The target is a DUF1684 domain-containing protein from Reichenbachiella.

Target sequence: MACEPKQSSVSYEDYIANHRKETHEFMNVSDDSPFVGVDSTISLNYYPVDQKFRVIATIKRIQNGGQLTLGTSDGVSRVYDKHALLEFEINEKPLQLLVLKGEKSEGLFLAFSDLTNDNTTYGGGRYINLNFSDQAEKITLDFNLAYNPYCEYNATYSCPLPPLENYLKVAIAAGEKLYK

Starting minibinder: NKANRLFVEIFEKYGIGKLMKAWTEYILQSETFEEYLEYVKEDMPEITEEQIEYLRSIFEEAKQ

Predicted starting complex, target first:
Amino acid sequence: MACEPKQSSVSYEDYIANHRKETHEFMNVSDDSPFVGVDSTISLNYYPVDQKFRVIATIKRIQNGGQLTLGTSDGVSRVYDKHALLEFEINEKPLQLLVLKGEKSEGLFLAFSDLTNDNTTYGGGRYINLNFSDQAEKITLDFNLAYNPYCEYNATYSCPLPPLENYLKVAIAAGEKLYK
Amino acid sequence: NKANRLFVEIFEKYGIGKLMKAWTEYILQSETFEEYLEYVKEDMPEITEEQIEYLRSIFEEAKQ
């Protein structure tokens, strides 16, 4: 019987599982972990992988859009540059998120909140790390990679809170859940 | 500073969830500060006058 295997590739589910395995190792082993000094192995909680929350966003660059001041979990404000708007859809609902750029050599930064917050996910919102070139017109926006700010685990961290502009009136049932 | 203290007071007493609703959902669904404050007081019945003025500044800035 002839077999026609698909071209070999890491499945998307395997990609996310590997990413989560690497995160687990970091959290339990690294000196940079928010769990340094905890004597037991920890495990983070996640939604099941759901490809509906992996979307293609159109990048709308912001020129001279100014700065945005974010509150943080310890009350100290932080200033960010407005970098770009990401325009996308989830279940045919048009949505947008503002991408920020920190001072100095920090990369692009996305903090968002949604209807799951303080129910199944951290009440202070979640982050997605992004990187895209000055010429990019589209990017994969993958909420299955959303993660908790460290202040969910360790109150000594100062974590930016998502701006009002990044409150999504939908349930983003993907990525990291409440740790407890 | 004063704003940082007031933010932390609200966070410590009522939690991050109620704070974030006051920072996001309640702003978007309100046209006036009076409407906004009604939502806030349901969640934060012991909110002080100083904390109310802090939230007024947040609401007014968001509506500009």

Every structure and outcome here reflects a computed picture of the interface, and none was measured at the bench.

## Mutant 1: V8→L

Problem: The starting design is the first reference. What does V8→L, a longer hydrophobic side chain in binder helix 1, do to it?

Solution: The predicted effect is neutral. Valine only grazes target D74 and G75, whereas leucine rests against both. The fuller contact brings no clear advantage here, so the reference stays.

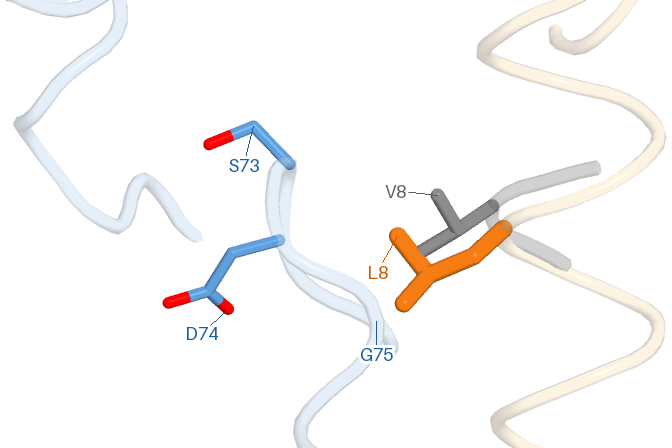
V8→L beside target S73, D74 and G75, with the old side chain in gray, the new one in orange and target residues in blue. Throughout, dashed lines are the polar contacts of just the one model drawn; the text follows the consensus of the predictions, so the two can differ.

## Mutant 2: N4→E and I27→W

Problem: How does the binder fare with N4→E in helix 1 and I27→W in helix 2?

Solution: The pair is a predicted loss and is dropped. In the reference, N4 hydrogen-bonds to the backbone of target G75, and I27 lies against target L164. The mutant cannot be placed reliably. Glutamate lacks the amide's hydrogen-bond donor and tryptophan may be too bulky, but their effects cannot be separated.

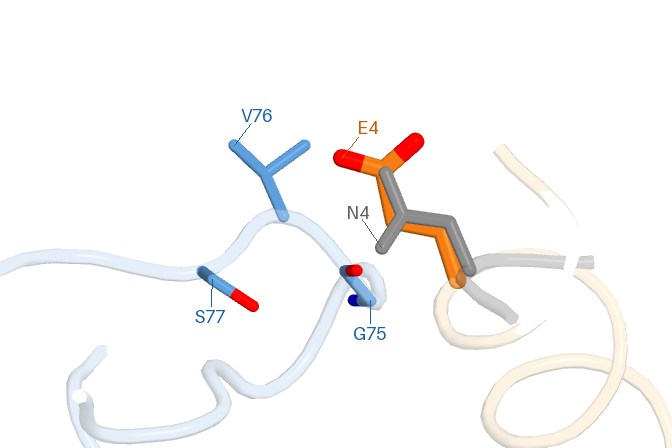
N4→E, laid onto the reference's pose, near target G75, V76 and S77.

## Mutant 3: F7→I

Problem: What follows when F7→I replaces an aromatic ring in helix 1 with a branched chain?

Solution: The computed result is about level, and F7 stays. The ring touches target T72, S73, G75 and L161, while isoleucine keeps only G75, and binder N4 loses its hydrogen bond. New contacts may compensate: binder V8 meets target D74, and binder M20 reaches target G124 and P162.

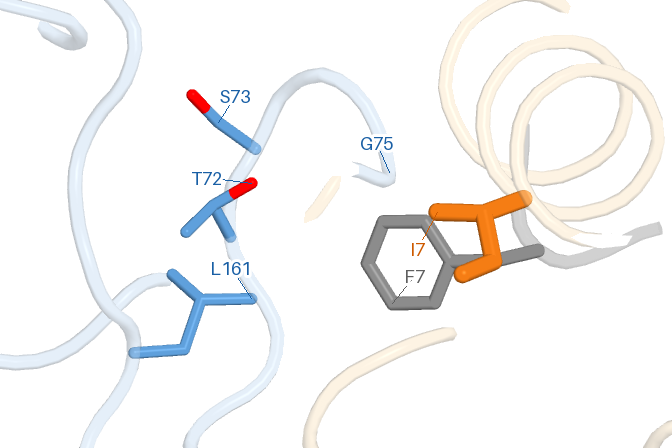
F7→I with target T72, S73, G75 and L161.

## Mutant 4: E25→V

Problem: Does removing a charge from helix 2 with E25→V matter?

Solution: Neither a gain nor a loss is predicted, so the reference holds. Both side chains lean on target Y167, suggesting that this contact needs no charge. Elsewhere, binder M20 gains target P162 and binder W23 gains target G71, while the hydrogen bond from binder N4 disappears.

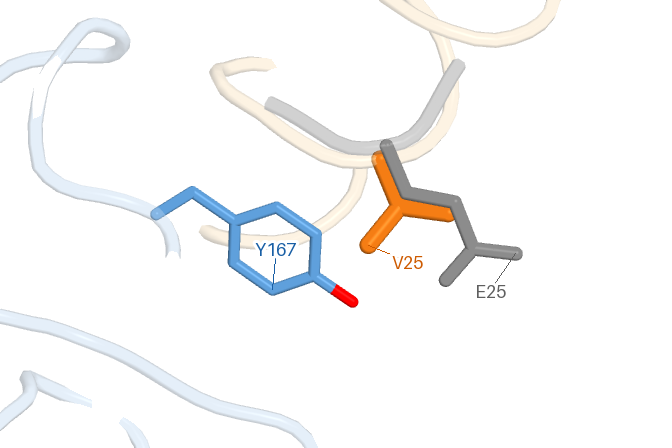
E25→V next to target Y167.

## Mutant 5: F7→S and T24→I

Problem: F7→S makes helix 1 more polar, and T24→I makes helix 2 less so. What is the net effect?

Solution: The predicted effect is negative, and neither is kept. The mutant's contacts are uncertain. Serine is probably too small to cover the target surface under F7, while isoleucine adds bulk where T24 meets target L164 and Y167. Either substitution could be responsible.

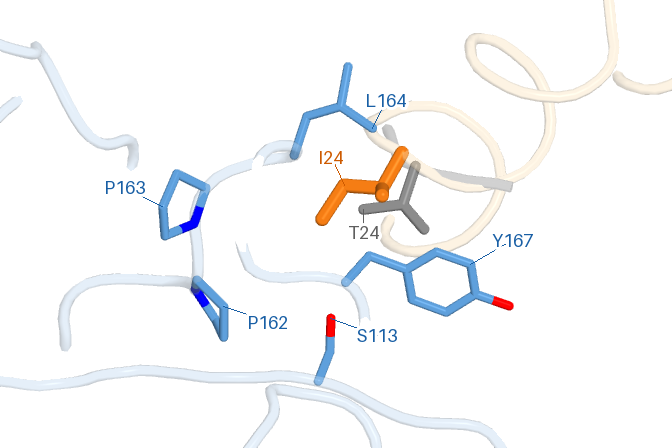
T24→I, overlaid on the reference's pose, among target S113, P162, P163, L164 and Y167.

## Mutant 6: V8→A

Problem: What happens when V8→A shortens this helix 1 side chain?

Solution: The prediction hardly moves, and V8 remains. Alanine gives up valine's faint touch on target D74 and G75, while binder F11 settles against target S73. Valine seems to contribute little in this setting.

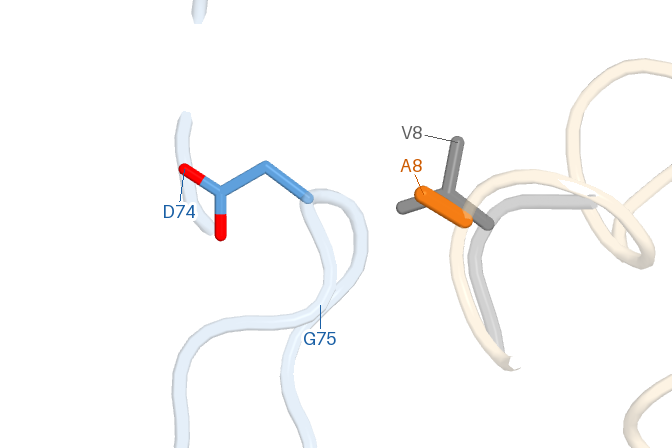
V8→A near target D74 and G75.

## Mutant 7: W23→M and E25→K

Problem: How does helix 2 respond to W23→M combined with the charge reversal E25→K?

Solution: The pair is computed to be neutral and is not carried forward. Methionine, like tryptophan, only brushes target L164, and lysine preserves the contact with target Y167. Binder K21 gains a salt bridge to target D118, but binder N4 loses both its hydrogen bond and its packing at target G75. These changes may cancel.

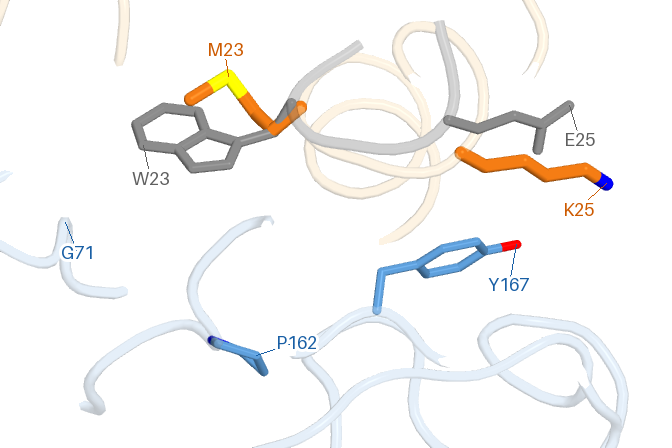
E25→K and W23→M with target G71, P162 and Y167.

## Mutant 8: T24→F

Problem: What does an aromatic ring in helix 2, introduced by T24→F, do on its own?

Solution: It is computed to be unfavorable, so T24 stays. Threonine fits against target L164 and Y167, and no dependable arrangement emerges with phenylalanine. Those neighbors might seem to invite a ring, but the site probably has limited room or prefers threonine's hydroxyl. Both readings also fit mutant 5.

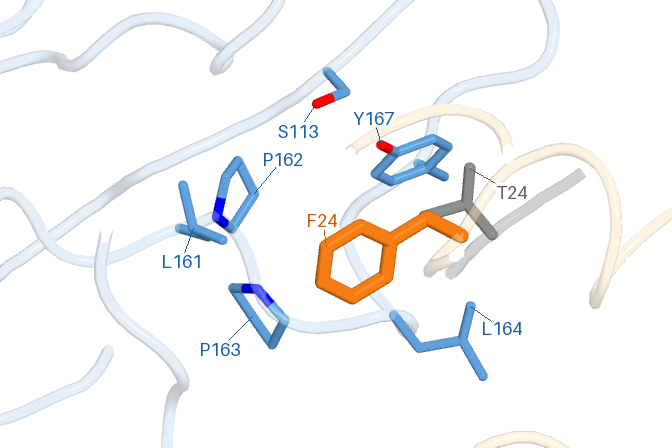
T24→F amid target S113, L161, P162, P163, L164 and Y167.

## Mutant 9: G17→K

Problem: G17→K adds a long, positively charged side chain to helix 2. Which way does the prediction go?

Solution: This is a predicted loss, and the reference is unchanged. Binder G17 lies just within reach of target D118, so a salt bridge looks plausible, yet the lysine mutant has no trustworthy placement. Perhaps the helix approaches too closely to accommodate the side chain.

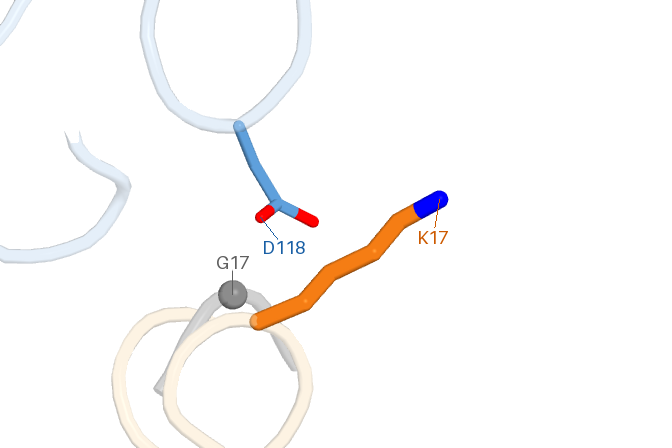
G17→K beside target D118.

## Mutant 10: G17→N

Problem: Does the shorter, uncharged substitution G17→N behave differently?

Solution: Its predicted effect is also negative, and glycine is retained. What replaces the light contact with target D118 is unclear, because the complex is again uncertain. Losses with two unlike side chains suggest that space matters more than charge here.

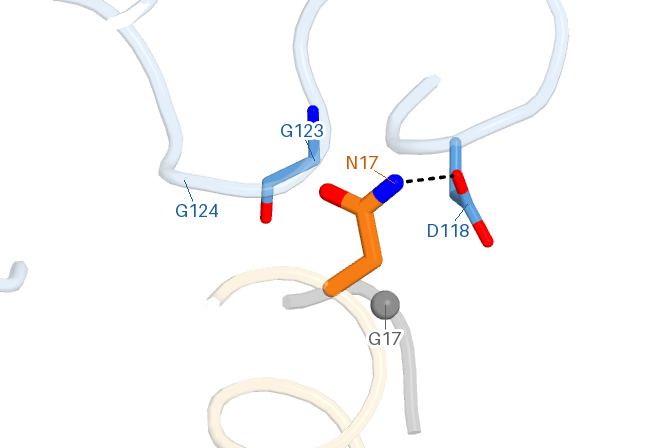
G17→N with target D118, G123 and G124.

## Mutant 11: N4→Q

Problem: N4→Q keeps an amide in helix 1 but extends it by one carbon. What results?

Solution: A predicted gain makes this mutant the new reference. Asparagine hydrogen-bonds to the backbone of target G75; glutamine bonds to the backbone of target D74 while still resting on G75. Binder F7 also gains target D74, and binder W23 gains target G71. The longer reach may let the binder sit more comfortably along this stretch.

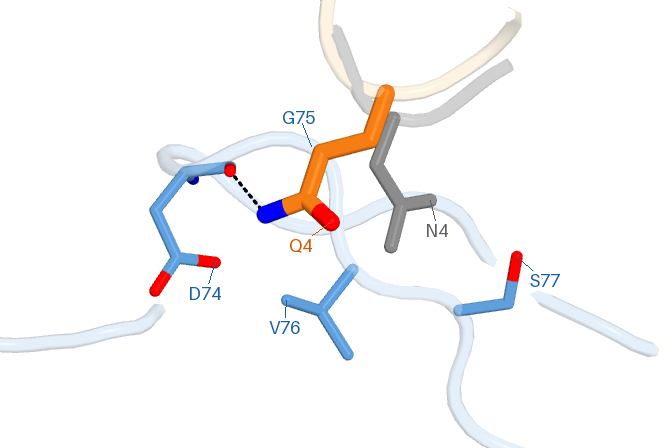
N4→Q alongside target D74, G75, V76 and S77.

## Mutant 12: Q4→T and M20→H

Problem: How do Q4→T in helix 1 and M20→H in helix 2 compare with the new reference?

Solution: They bring a large predicted loss and are discarded. The mutant's position on the target is unresolved. Threonine may be too short for Q4's hydrogen bond to target D74, and polar histidine may suit target L161 less well than flexible, hydrophobic methionine. Neither is tested alone, so the blame cannot be divided.

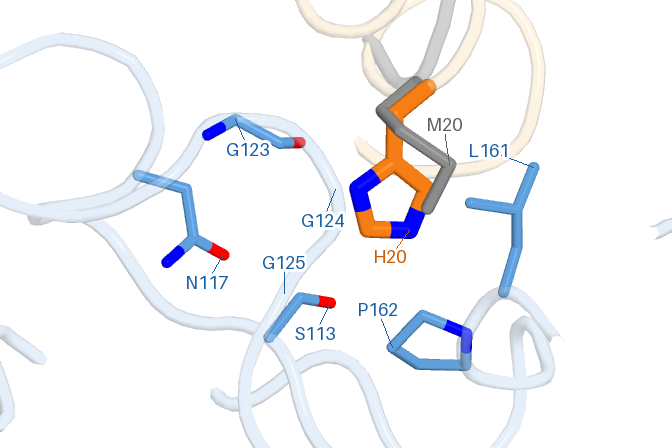
M20→H among target S113, N117, G123, G124, G125, L161 and P162.

## Mutant 13: A3→L and F7→Y

Problem: What comes of enlarging two helix 1 residues with A3→L and F7→Y?

Solution: The combination is computed to be unfavorable and is set aside. Binder A3 has no consistent target partner, while F7 sits against target T72, D74, G75 and L161. Tyrosine's hydroxyl could be hard to accommodate there, but the mutant's geometry is unreliable and leucine may also contribute.

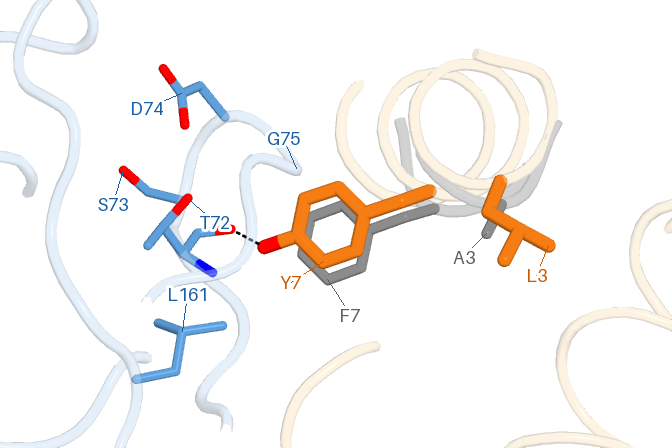
F7→Y and A3→L with target T72, S73, D74, G75 and L161.

## Mutant 14: V8→L

Problem: With Q4 now in helix 1, what does V8→L do?

Solution: The predicted effect is positive, and L8 joins the reference. Valine's glancing contact with target D74 becomes steady packing with leucine. The same substitution is neutral in mutant 1, where the only difference is N4. Since Q4 and L8 are about one helical turn apart and both meet D74, glutamine may position the helix so that leucine's reach becomes useful.

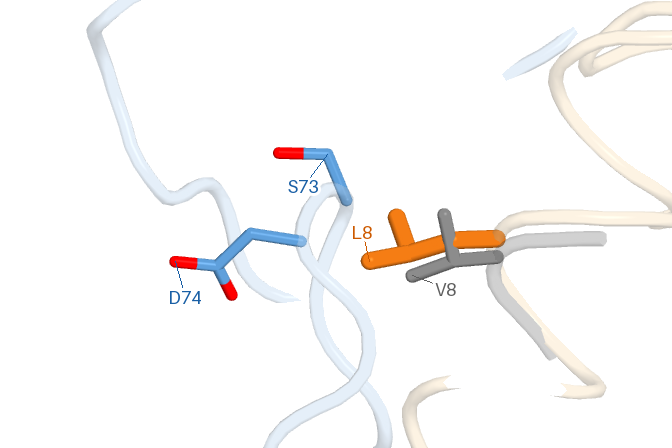
V8→L near target S73 and D74.

## Mutant 15: F11→K and Q29→E

Problem: What is the effect of adding two charges, F11→K in helix 1 and Q29→E in helix 2?

Solution: The result is a large predicted gain, and both are kept. Phenylalanine only skims target S73, whereas lysine hydrogen-bonds to its backbone. Glutamine has no lasting target contact, whereas glutamate forms a salt bridge with target K169. Each new side chain finds a complementary polar partner, which plausibly explains the gain, though their separate shares are unknown.

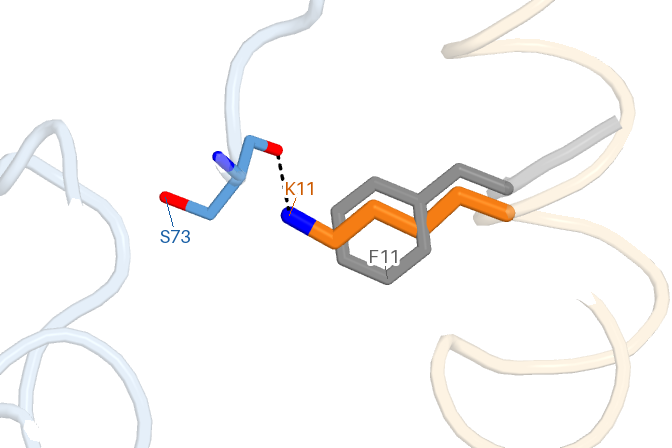
F11→K beside target S73.

## The final design

The best design of the series is mutant 15, carrying N4→Q, V8→L, F11→K and Q29→E. It shows a large predicted gain over the start, and its interface is modelled with confidence.

Final sequence: NKAQRLFLEIKEKYGIGKLMKAWTEYILESETFEEYLEYVKEDMPEITEEQIEYLRSIFEEAKQ

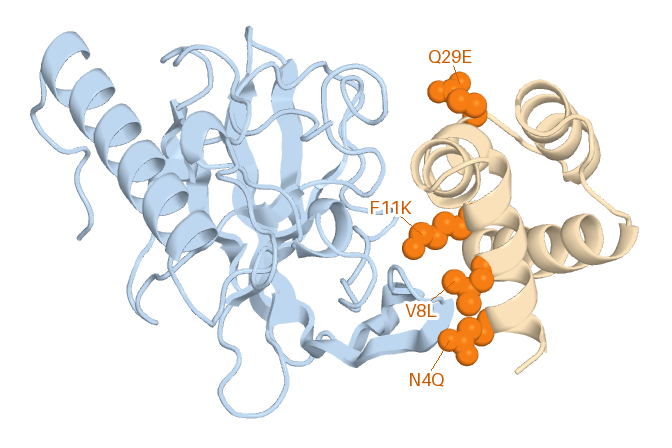
The whole final complex, with the target in pale blue, the binder in pale orange and side chains that differ from the start as orange spheres.

## What this target wants from a binder

Along target S73 to G75, the predictions favor long hydrogen-bond donors that reach the backbone, as binder Q4 and K11 do. Between them belong hydrophobic side chains: phenylalanine at position 7, where isoleucine is tolerated in the starting design, and leucine at position 8, which helps once Q4 is present.

On helix 2, the favored design presents hydrophobic residues to the target: binder I16 covers target Y122 to G124 and joins M20 and W23 at target L161, while binder L28 and the small T24 meet target L164 and Y167. The roles of I16 and L28 rest on modelled contacts alone. Binder position 25 touches Y167 whether acidic, basic or hydrophobic. An acid at position 29 pairs with target K169 and is favored together with K11.

The predictions argue against replacing binder G17 with lysine or asparagine, and against phenylalanine at position 24. Polar replacements at positions 7 and 20, glutamate or threonine at 4, and added bulk at 3 or 27 also deserve caution, although each appears only within an unfavorable pair.